# A nanobody on a lipocalin-like surface

The surface this nanobody covers on its target, a lipocalin-like domain-containing protein from a Bacteroidales bacterium, is a run of β-strands and their adjoining loops. Methionines and aromatic residues make much of it nonpolar, with lysines and acidic residues scattered alongside. All three of the binder's complementarity-determining regions (CDRs) reach this surface, as does part of its framework.

Target sequence: MNPFTKLIFLCSILAIMASSCDDEPIETDPAKAILGKWILIEMRGMGTIKIKPNGSYIEYLKDGIMRRYDALDKEMKYTIYYFADSTLNVRIAYFEEDGTELWQKYLFKFSDKNSILTTDMSPWADAMFDVFVEKRIE

Starting nanobody sequence: QVQLVESGGGLVQAGGSLRLSCAASGSTSRLYNMGWYRQAPGKQRDFLAVILISGQANYADSVKGRFTISRDNAKNTAYLQMNSLKVEDTAVYYCAATRWPHSSLVYWGQGTQVTVSS

Modelled complex:
């Protein structure tokens, strides 16, 4: 029995069980999978902190643009990001006086059908928190 | 640029209390993480406590129950209430902060000396 015949056989009850063929392709390109809005739900480093939502979010836009909404100050701040060599790279500071930029590199992993994003900067940084768990909200 | 200024350090007898303050200036936005570290001579810098902009806090096991971190977001200021002080708490105490949660850019204060005498 060839692989094509097995696939057709497994989906033969499609009309009865719509969920039986609910294997929609999961996006594997990180630059597409990251697009949308995310909330921080956990940080690790100085212990593990479960984050209480407050309306703040991060949004990854196409063309390497990201923005952070701070619900307490009601401020939107923009920066840039890119993917290279299986890492996510984000500009974390820009100094207008001399044009100096600081960039942060993260390992990343998508899970739960691309609804959870885990980032880890511990290989490159010694910070207050190194691992961040984010949940998609759009 | 964010500048952090610690205050409230000094000499105190064992069993006593001190309250440290860390005032942030030079930022138009509130800081997301604010925290306290200390360093005794010849030792590595130790984490003590962190408080998020939400008011959620976390503590090192060595200071749980004795130290309390708090913040006033309107003043962009964090506080460390230190009770039941021991000689082993003698160190330079540093304030640290980040502008957002994912930042490896940590702003540091200059430090304030706390000396606990027996």
């Amino acid at each position: 029995m060839n692989p094509f015949t097995k696939l057709i056989f497994l989906c033969s009850i499609l009309a009865i069980m719509a969920s039986s063929c609910d294997d929609e392709p999961i996006e594997t390109d990180p630059a597409k999978a990251i697009l949308g809005k995310w909330i921080l739900i956990e940080m690790r480093g100085m212990g593990t902190i479960k984050i209480k939502p407050n309306g703040s979010y991060i949004e990854y836009l196409k063309d390497g643009i990201m923005r952070r909404y701070d619900a307490l100050d009601k401020e939107m701040k923009y920066t840039i990001y890119y993917f290279a060599d299986s890492t996510l790279n984000v500009r974390i500071a820009y100094f207008e006086e001399d044009g100096t930029e600081l960039w942060q590199k993260y390992l990343f992993k998508f899970s739960d059908k691309n609804s959870i994003l885990t980032t880890d900067m511990s290989p490159w940084a010694d910070a207050m928190f190194d691992v961040f768990v984010e949940k998609r909200i759009e | 640029q964010v500048q952090l200024v610690e205050s409230g350090g000094g000499l105190v007898q064992a069993g006593g209390s001190l309250r440290l303050s860390c005032a942030a200036s030079g930022s138009t936005s509130r800081l997301y993480n604010m925290g306290w570290y200390r360093q005794a001579p010849g030792k590595q810098r130790d984490f003590l406590a962190v408080i998020l902009i939400s008011g959620q806090a976390n503590y090192a096991d060595s200071v749980k129950g004795r130290f309390t971190i708090s913040r006033d977001n309107a003043k962009n200021t964090a506080y460390l209430q230190m009770n039941s002080l021991k000689v082993e708490d003698t160190a330079v105490y540093y304030c640290a902060a980040t502008r957002w949660p994912h930042s490896s850019l940590v702003y540091w204060g200059q430090g304030t000396q706390v000396t606990v005498s027996s």

The structures and the changes in binding described here all come from computation, and none has been measured. Residues are numbered sequentially along each chain, without an antibody numbering scheme. Every mutation is in the binder, and each variant is built on and compared with the baseline, the best design so far.

## The lysines and the acidic loop

The first variant is Q56→E, in CDR2. The binder's Q56 hydrogen-bonds to the backbone of target K50 and K52 and rests against K52. The mutant should bind the target less avidly than the baseline, and it is set aside. The glutamate only grazes target I49 and K50, and the hydrogen bonds are gone. A glutamine amide can donate hydrogen bonds to backbone carbonyls, whereas a carboxylate cannot. That difference probably matters more than any attraction to the nearby lysines.

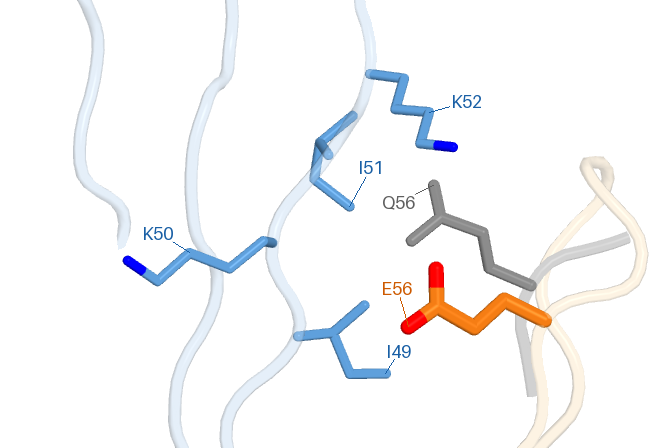
Q56→E beside target I49, K50, I51 and K52, with the old side chain in gray, the new one in orange and target residues in blue, as in all the close-ups. Dashes in these pictures mark polar contacts in a single prediction; some don't hold up in repeat predictions, and the text doesn't count them.

R99→E reverses a charge in CDR3, where the binder's arginine lies close to target K77, another positive residue. In predicted binding, the advantage goes to the variant, which becomes the baseline. E99 makes no lasting contact with the target, so the gain most likely comes from relieving repulsion. Whether a neutral residue would serve equally well is untested.

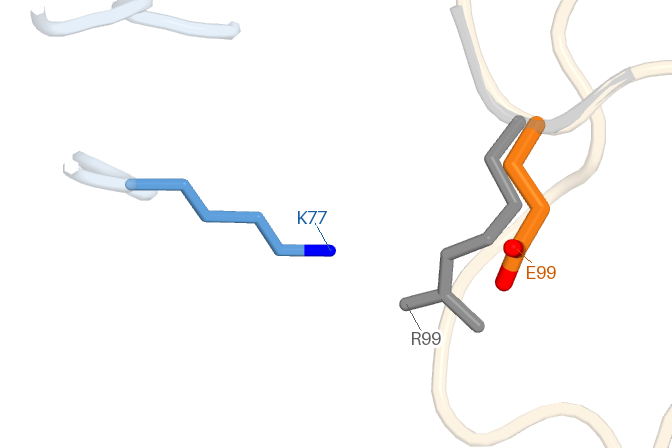
R99→E, shown with target K77.

In CDR1, R30→Q replaces an arginine that forms a salt bridge with target D73. The mutation is expected to leave the binder no more or less sticky toward the target, so R30 stays. The glutamine lies against D73 and hydrogen-bonds to it, with a backbone hydrogen bond as well. These neutral contacts apparently make up for the ion pair, which is plausible where water can screen the charges.

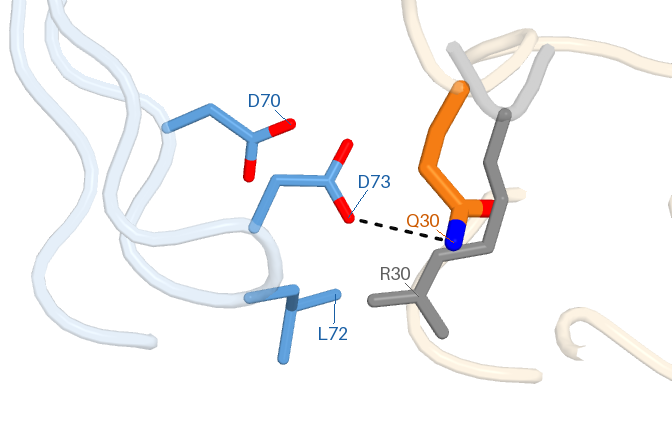
R30→Q with target D70, L72 and D73.

## The methionine-rich patch and its borders

N33→D alters a CDR1 asparagine that sits against target M128 and F129. This variant is predicted to bind far less tightly than the baseline and is dropped. The aspartate merely brushes target M43, M128 and F129, and the disturbance spreads. Binder S29 loses a hydrogen bond to target K77, binder Q56 leaves target K52, and binder N58 loses its bond to the backbone of target M46. New contacts, from binder Y32 to target D70 and from binder Y37 to target M128, do not appear to compensate. Aspartate is nearly the same shape as asparagine, so the likely problem is the cost of stripping water from a charge among nonpolar side chains.

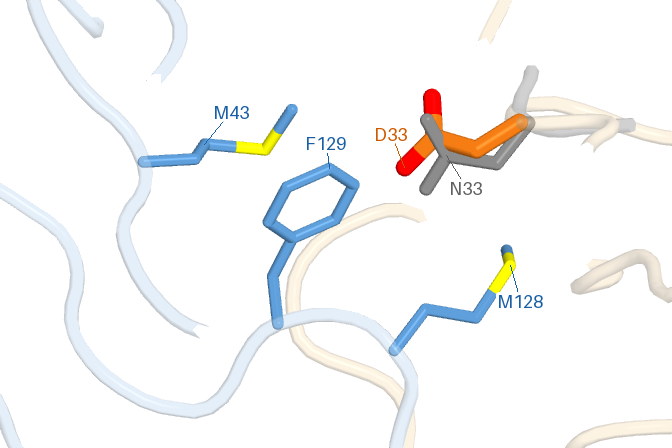
N33→D with target M43, M128 and F129.

N58→M changes a CDR2 residue that hydrogen-bonds to the backbone of target M46 and touches target I49. With this mutation, the modelled complex is more stable, and M58 joins E99 in the baseline. The methionine lies across target M46, G47 and F129. A flexible, nonpolar side chain can mould itself to this patch, and the surface it buries seems to be worth more than the hydrogen bond it gives up.

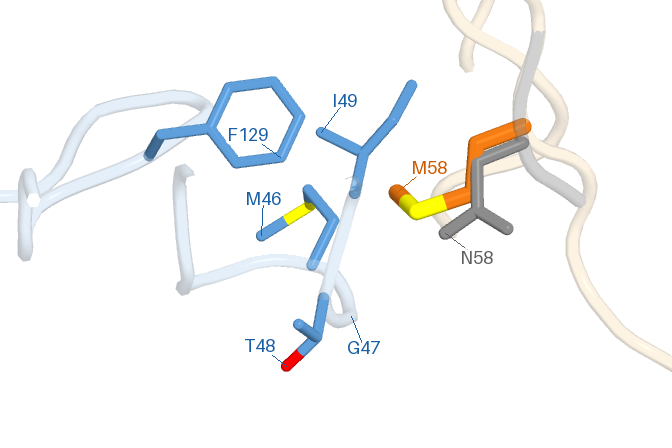
N58→M with target M46, G47, T48, I49 and F129.

Y32→R replaces the CDR1 tyrosine that leans on target M43. The predicted effect on affinity is strongly detrimental, and the tyrosine is kept. The arginine forms salt bridges with target D70 and D73 but no longer covers M43. Binder N33 also comes away from target M128 and F129, and binder R30 stops packing against target D73, although binder Q56 and H102 pick up contacts with target I49 and L40, respectively. The likely lesson is that new ion pairs are a poor exchange for an aromatic ring that helps seat CDR1 on the nonpolar patch.

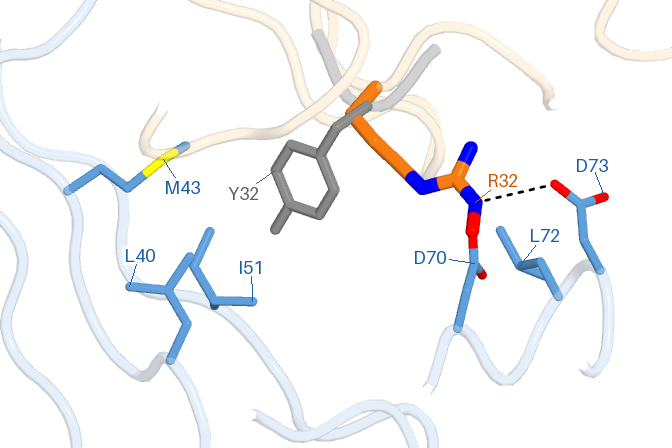
Y32→R with target L40, M43, I51, D70, L72 and D73.

R30→K keeps the positive charge at a position where the binder's arginine now touches target L72 and D73, holding D73 through a salt bridge and a backbone hydrogen bond. The mutant should bind about as avidly as the baseline, which is unchanged. Lysine reproduces the interactions with D73, though not the contact with L72. Together with the glutamine variant, this suggests that the position accepts long polar side chains, charged or neutral.

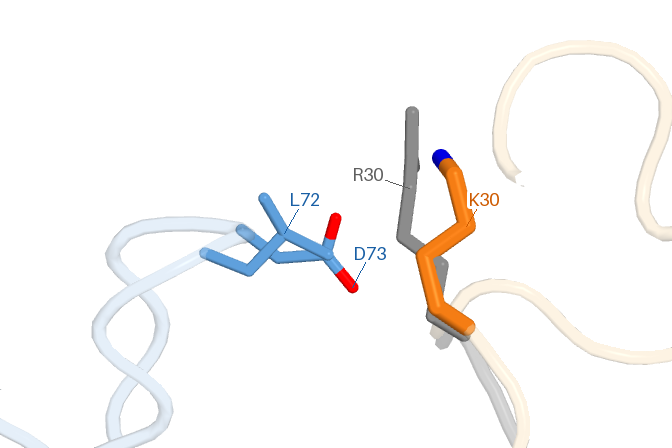
R30→K with target L72 and D73.

Q56→E is next tried on the baseline carrying R99→E/N58→M. Here the binder's glutamine bonds to the backbone of target K50 and K52 and lies against I51 and K52. The computed comparison of binding favors the baseline, so Q56 remains. The glutamate makes only glancing contact with target I49, K50 and I51. The same result in two backgrounds strengthens the inference that this stretch of backbone needs a hydrogen-bond donor.

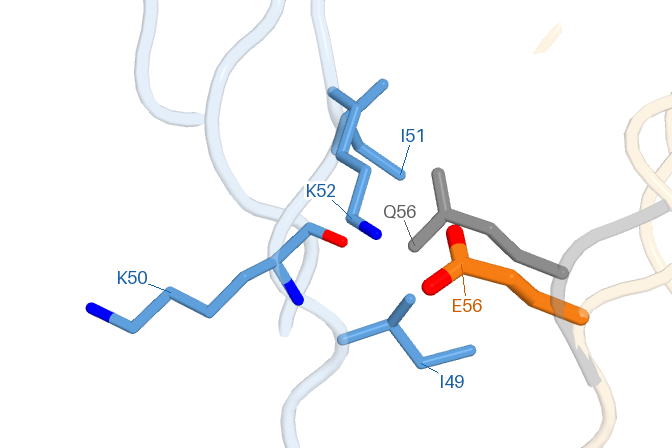
Q56→E with target I49, K50, I51 and K52.

## The flanks of CDR3

A97→Y puts a large ring at the base of CDR3, where the binder's alanine only just reaches target M128. In the prediction, this makes the binder much less sticky toward the target, and it is not retained. The tyrosine engages M128 no better than alanine does. Meanwhile binder Y32 loses target M43 and binder N33 loses target F129, while binder H102 gains a contact with target L40. The ring may crowd the binder's own loops and displace CDR1.

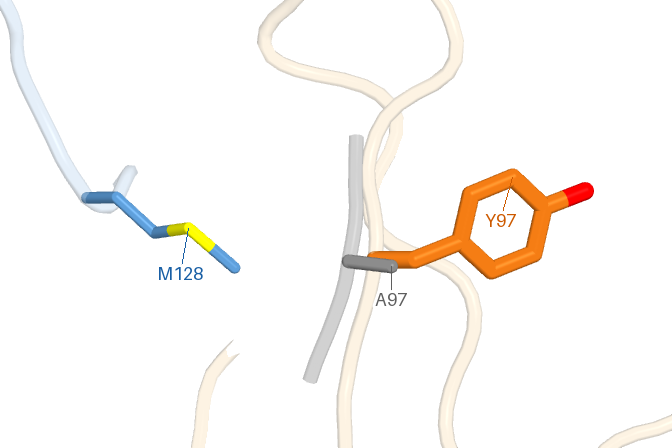
A97→Y, shown with target M128.

Farther along CDR3, S104→M replaces a serine that hydrogen-bonds to target Q104 and sits against that residue and target M121. This variant is expected to bind less tightly than the baseline, so the serine stays. Methionine keeps the packing and extends it to target A125, but the hydrogen bond disappears. Elsewhere, binder H102 gains target L40 and binder Q56 slips off target K52. The extra nonpolar contact probably fails to repay the loss of a well-placed hydroxyl, in contrast to the trade at binder position 58.

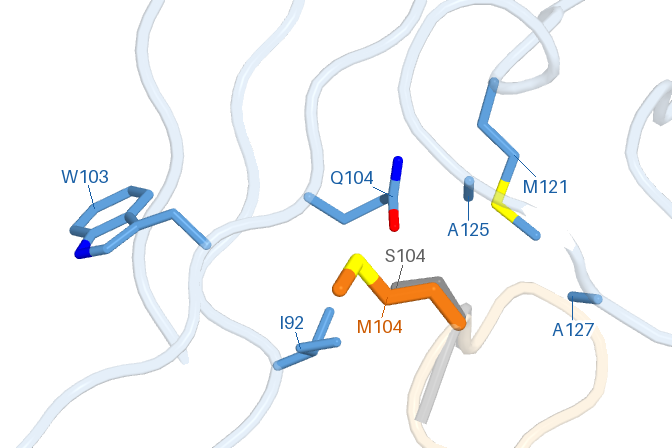
S104→M with target I92, W103, Q104, M121, A125 and A127.

## The middle of CDR2

L52→N exchanges a binder leucine, resting on target M43 and I49, for a polar residue of similar size. With this change the complex is predicted to be about as stable as before, and L52 is kept. The asparagine only skims target M43, I49 and I51, while binder Q56 shifts its packing from target K52 to I49. Either the leucine contributes little, or that shift offsets its loss.

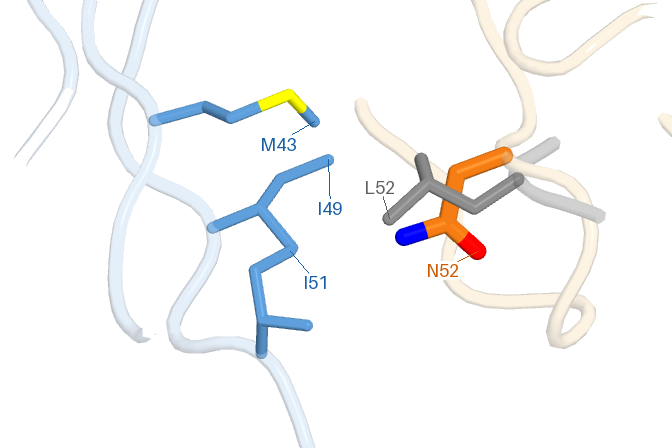
L52→N with target M43, I49 and I51.

I53→N makes a similar exchange next door, where the binder's isoleucine touches target L72. The expected effect on affinity is beneficial, and N53 enters the baseline alongside M58 and E99. The asparagine touches L72 too, so the contacts do not explain the gain. A polar residue may be more comfortable in a partly exposed spot, or may suit the shape of the loop, but both ideas are conjecture.

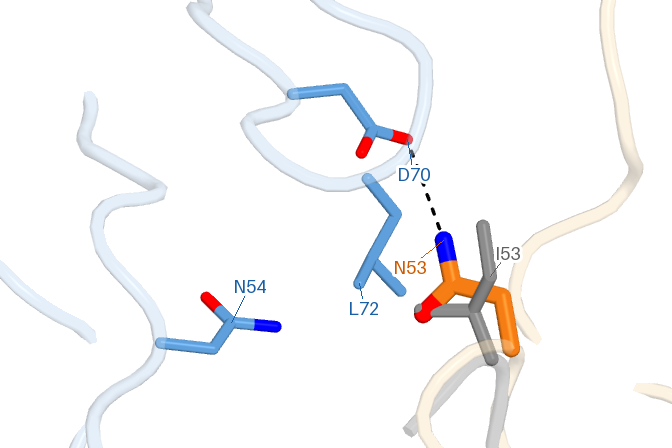
I53→N with target N54, D70 and L72.

## CDR3 and its CDR1 neighbor

A96→H enlarges another alanine at the base of CDR3, again one in faint contact with target M128. The mutant should bind less avidly than the baseline and is discarded. Histidine does pack against M128, but binder N33 and Y37 both lose that residue, and N33 loses target F129 as well. As at position 97, added bulk seems to dislodge neighbors that already fit the patch.

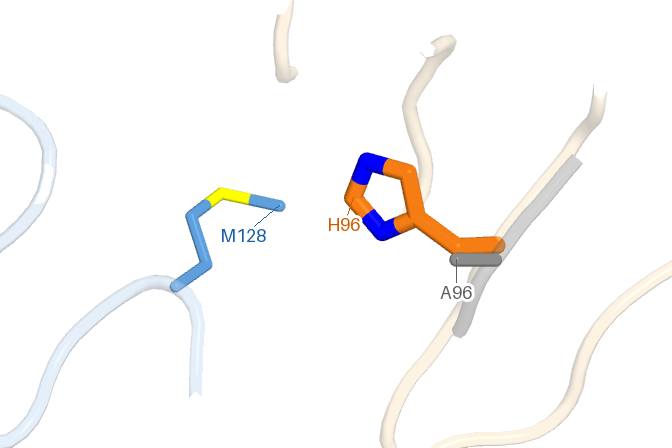
A96→H, shown with target M128.

P101→K replaces the CDR3 proline that lies on target L40. In predicted binding, the baseline has the advantage, and the proline is retained. Lysine still touches L40, but binder H102 moves its backbone hydrogen bond from target Y106 to target Q104, reaching Y106 through a different hydrogen bond. Binder T98 gains contact with target M128 as binder Y37 loses it. Proline probably holds the loop in a shape that the more flexible lysine cannot maintain.

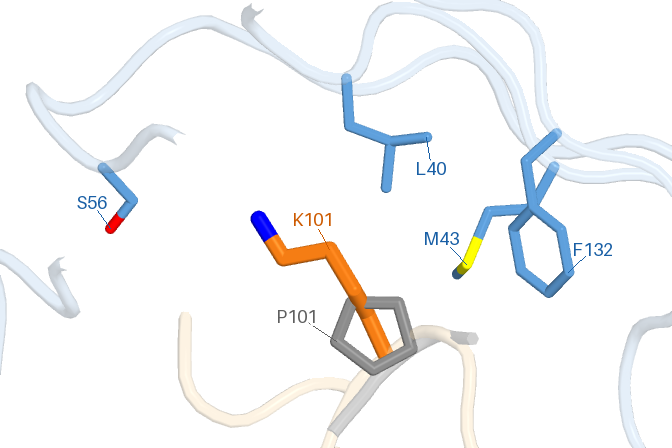
P101→K with target L40, M43, S56 and F132.

R30→Q returns on the baseline that now includes M58 and N53, with the binder's arginine packed against target D73 and salt-bridged to it. The mutation is again predicted to make the binder neither more nor less sticky, and R30 is left in place. Glutamine once more lies against D73 and hydrogen-bonds to it, including through the backbone. The charge appears dispensable in this background too.

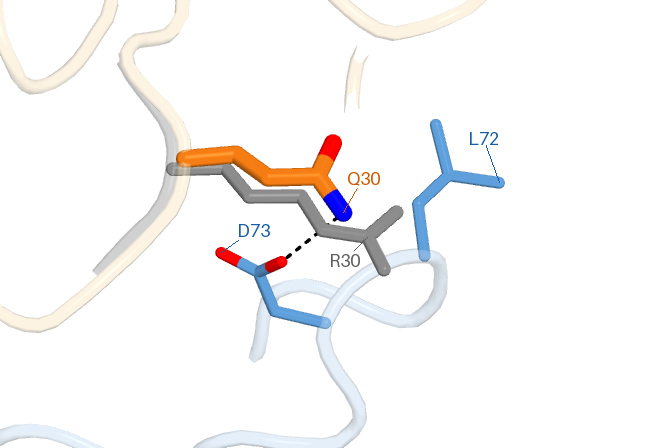
R30→Q with target L72 and D73.

## The interface as a whole

The best design carries I53→N/N58→M/R99→E. It is predicted to bind far better than the starting nanobody, and its interface is modelled with confidence.

Final nanobody sequence: QVQLVESGGGLVQAGGSLRLSCAASGSTSRLYNMGWYRQAPGKQRDFLAVILNSGQAMYADSVKGRFTISRDNAKNTAYLQMNSLKVEDTAVYYCAATEWPHSSLVYWGQGTQVTVSS

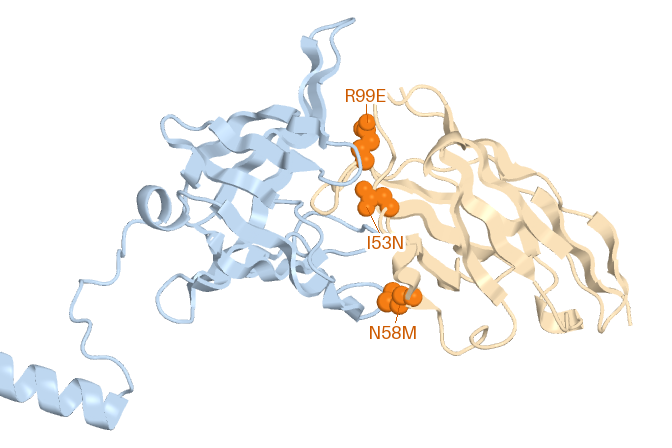
The whole final complex, with the target in pale blue, the binder in pale orange and the side chains that differ from the start as orange spheres.

The predictions favor a binder that covers the target's nonpolar patch with uncharged side chains. That means a flexible hydrophobic residue at binder position 58, spanning target M46 to I49 and F129, an aromatic ring at 32 on target M43, and a neutral residue at 33 against target M128 and F129. Binder W100 also packs against target M66, R68, V90 and I92, and binder H102 meets target I58, Y106, F132 and E134, although neither position is tested by mutation.

Among polar contacts, the predictions favor a donor such as glutamine at binder position 56 for the backbone of target K50 and K52, and a small hydroxyl at 104 for target Q104. They prefer proline to lysine at 101, asparagine to isoleucine at 53, and glutamate to arginine at 99, near target K77. Position 30 tolerates arginine, lysine or glutamine, and position 52 leucine or asparagine. The changes to avoid, by these predictions, are bulk at 96 or 97, a carboxylate at 33 or 56, and salt bridges bought at the cost of packing on the methionine-rich patch.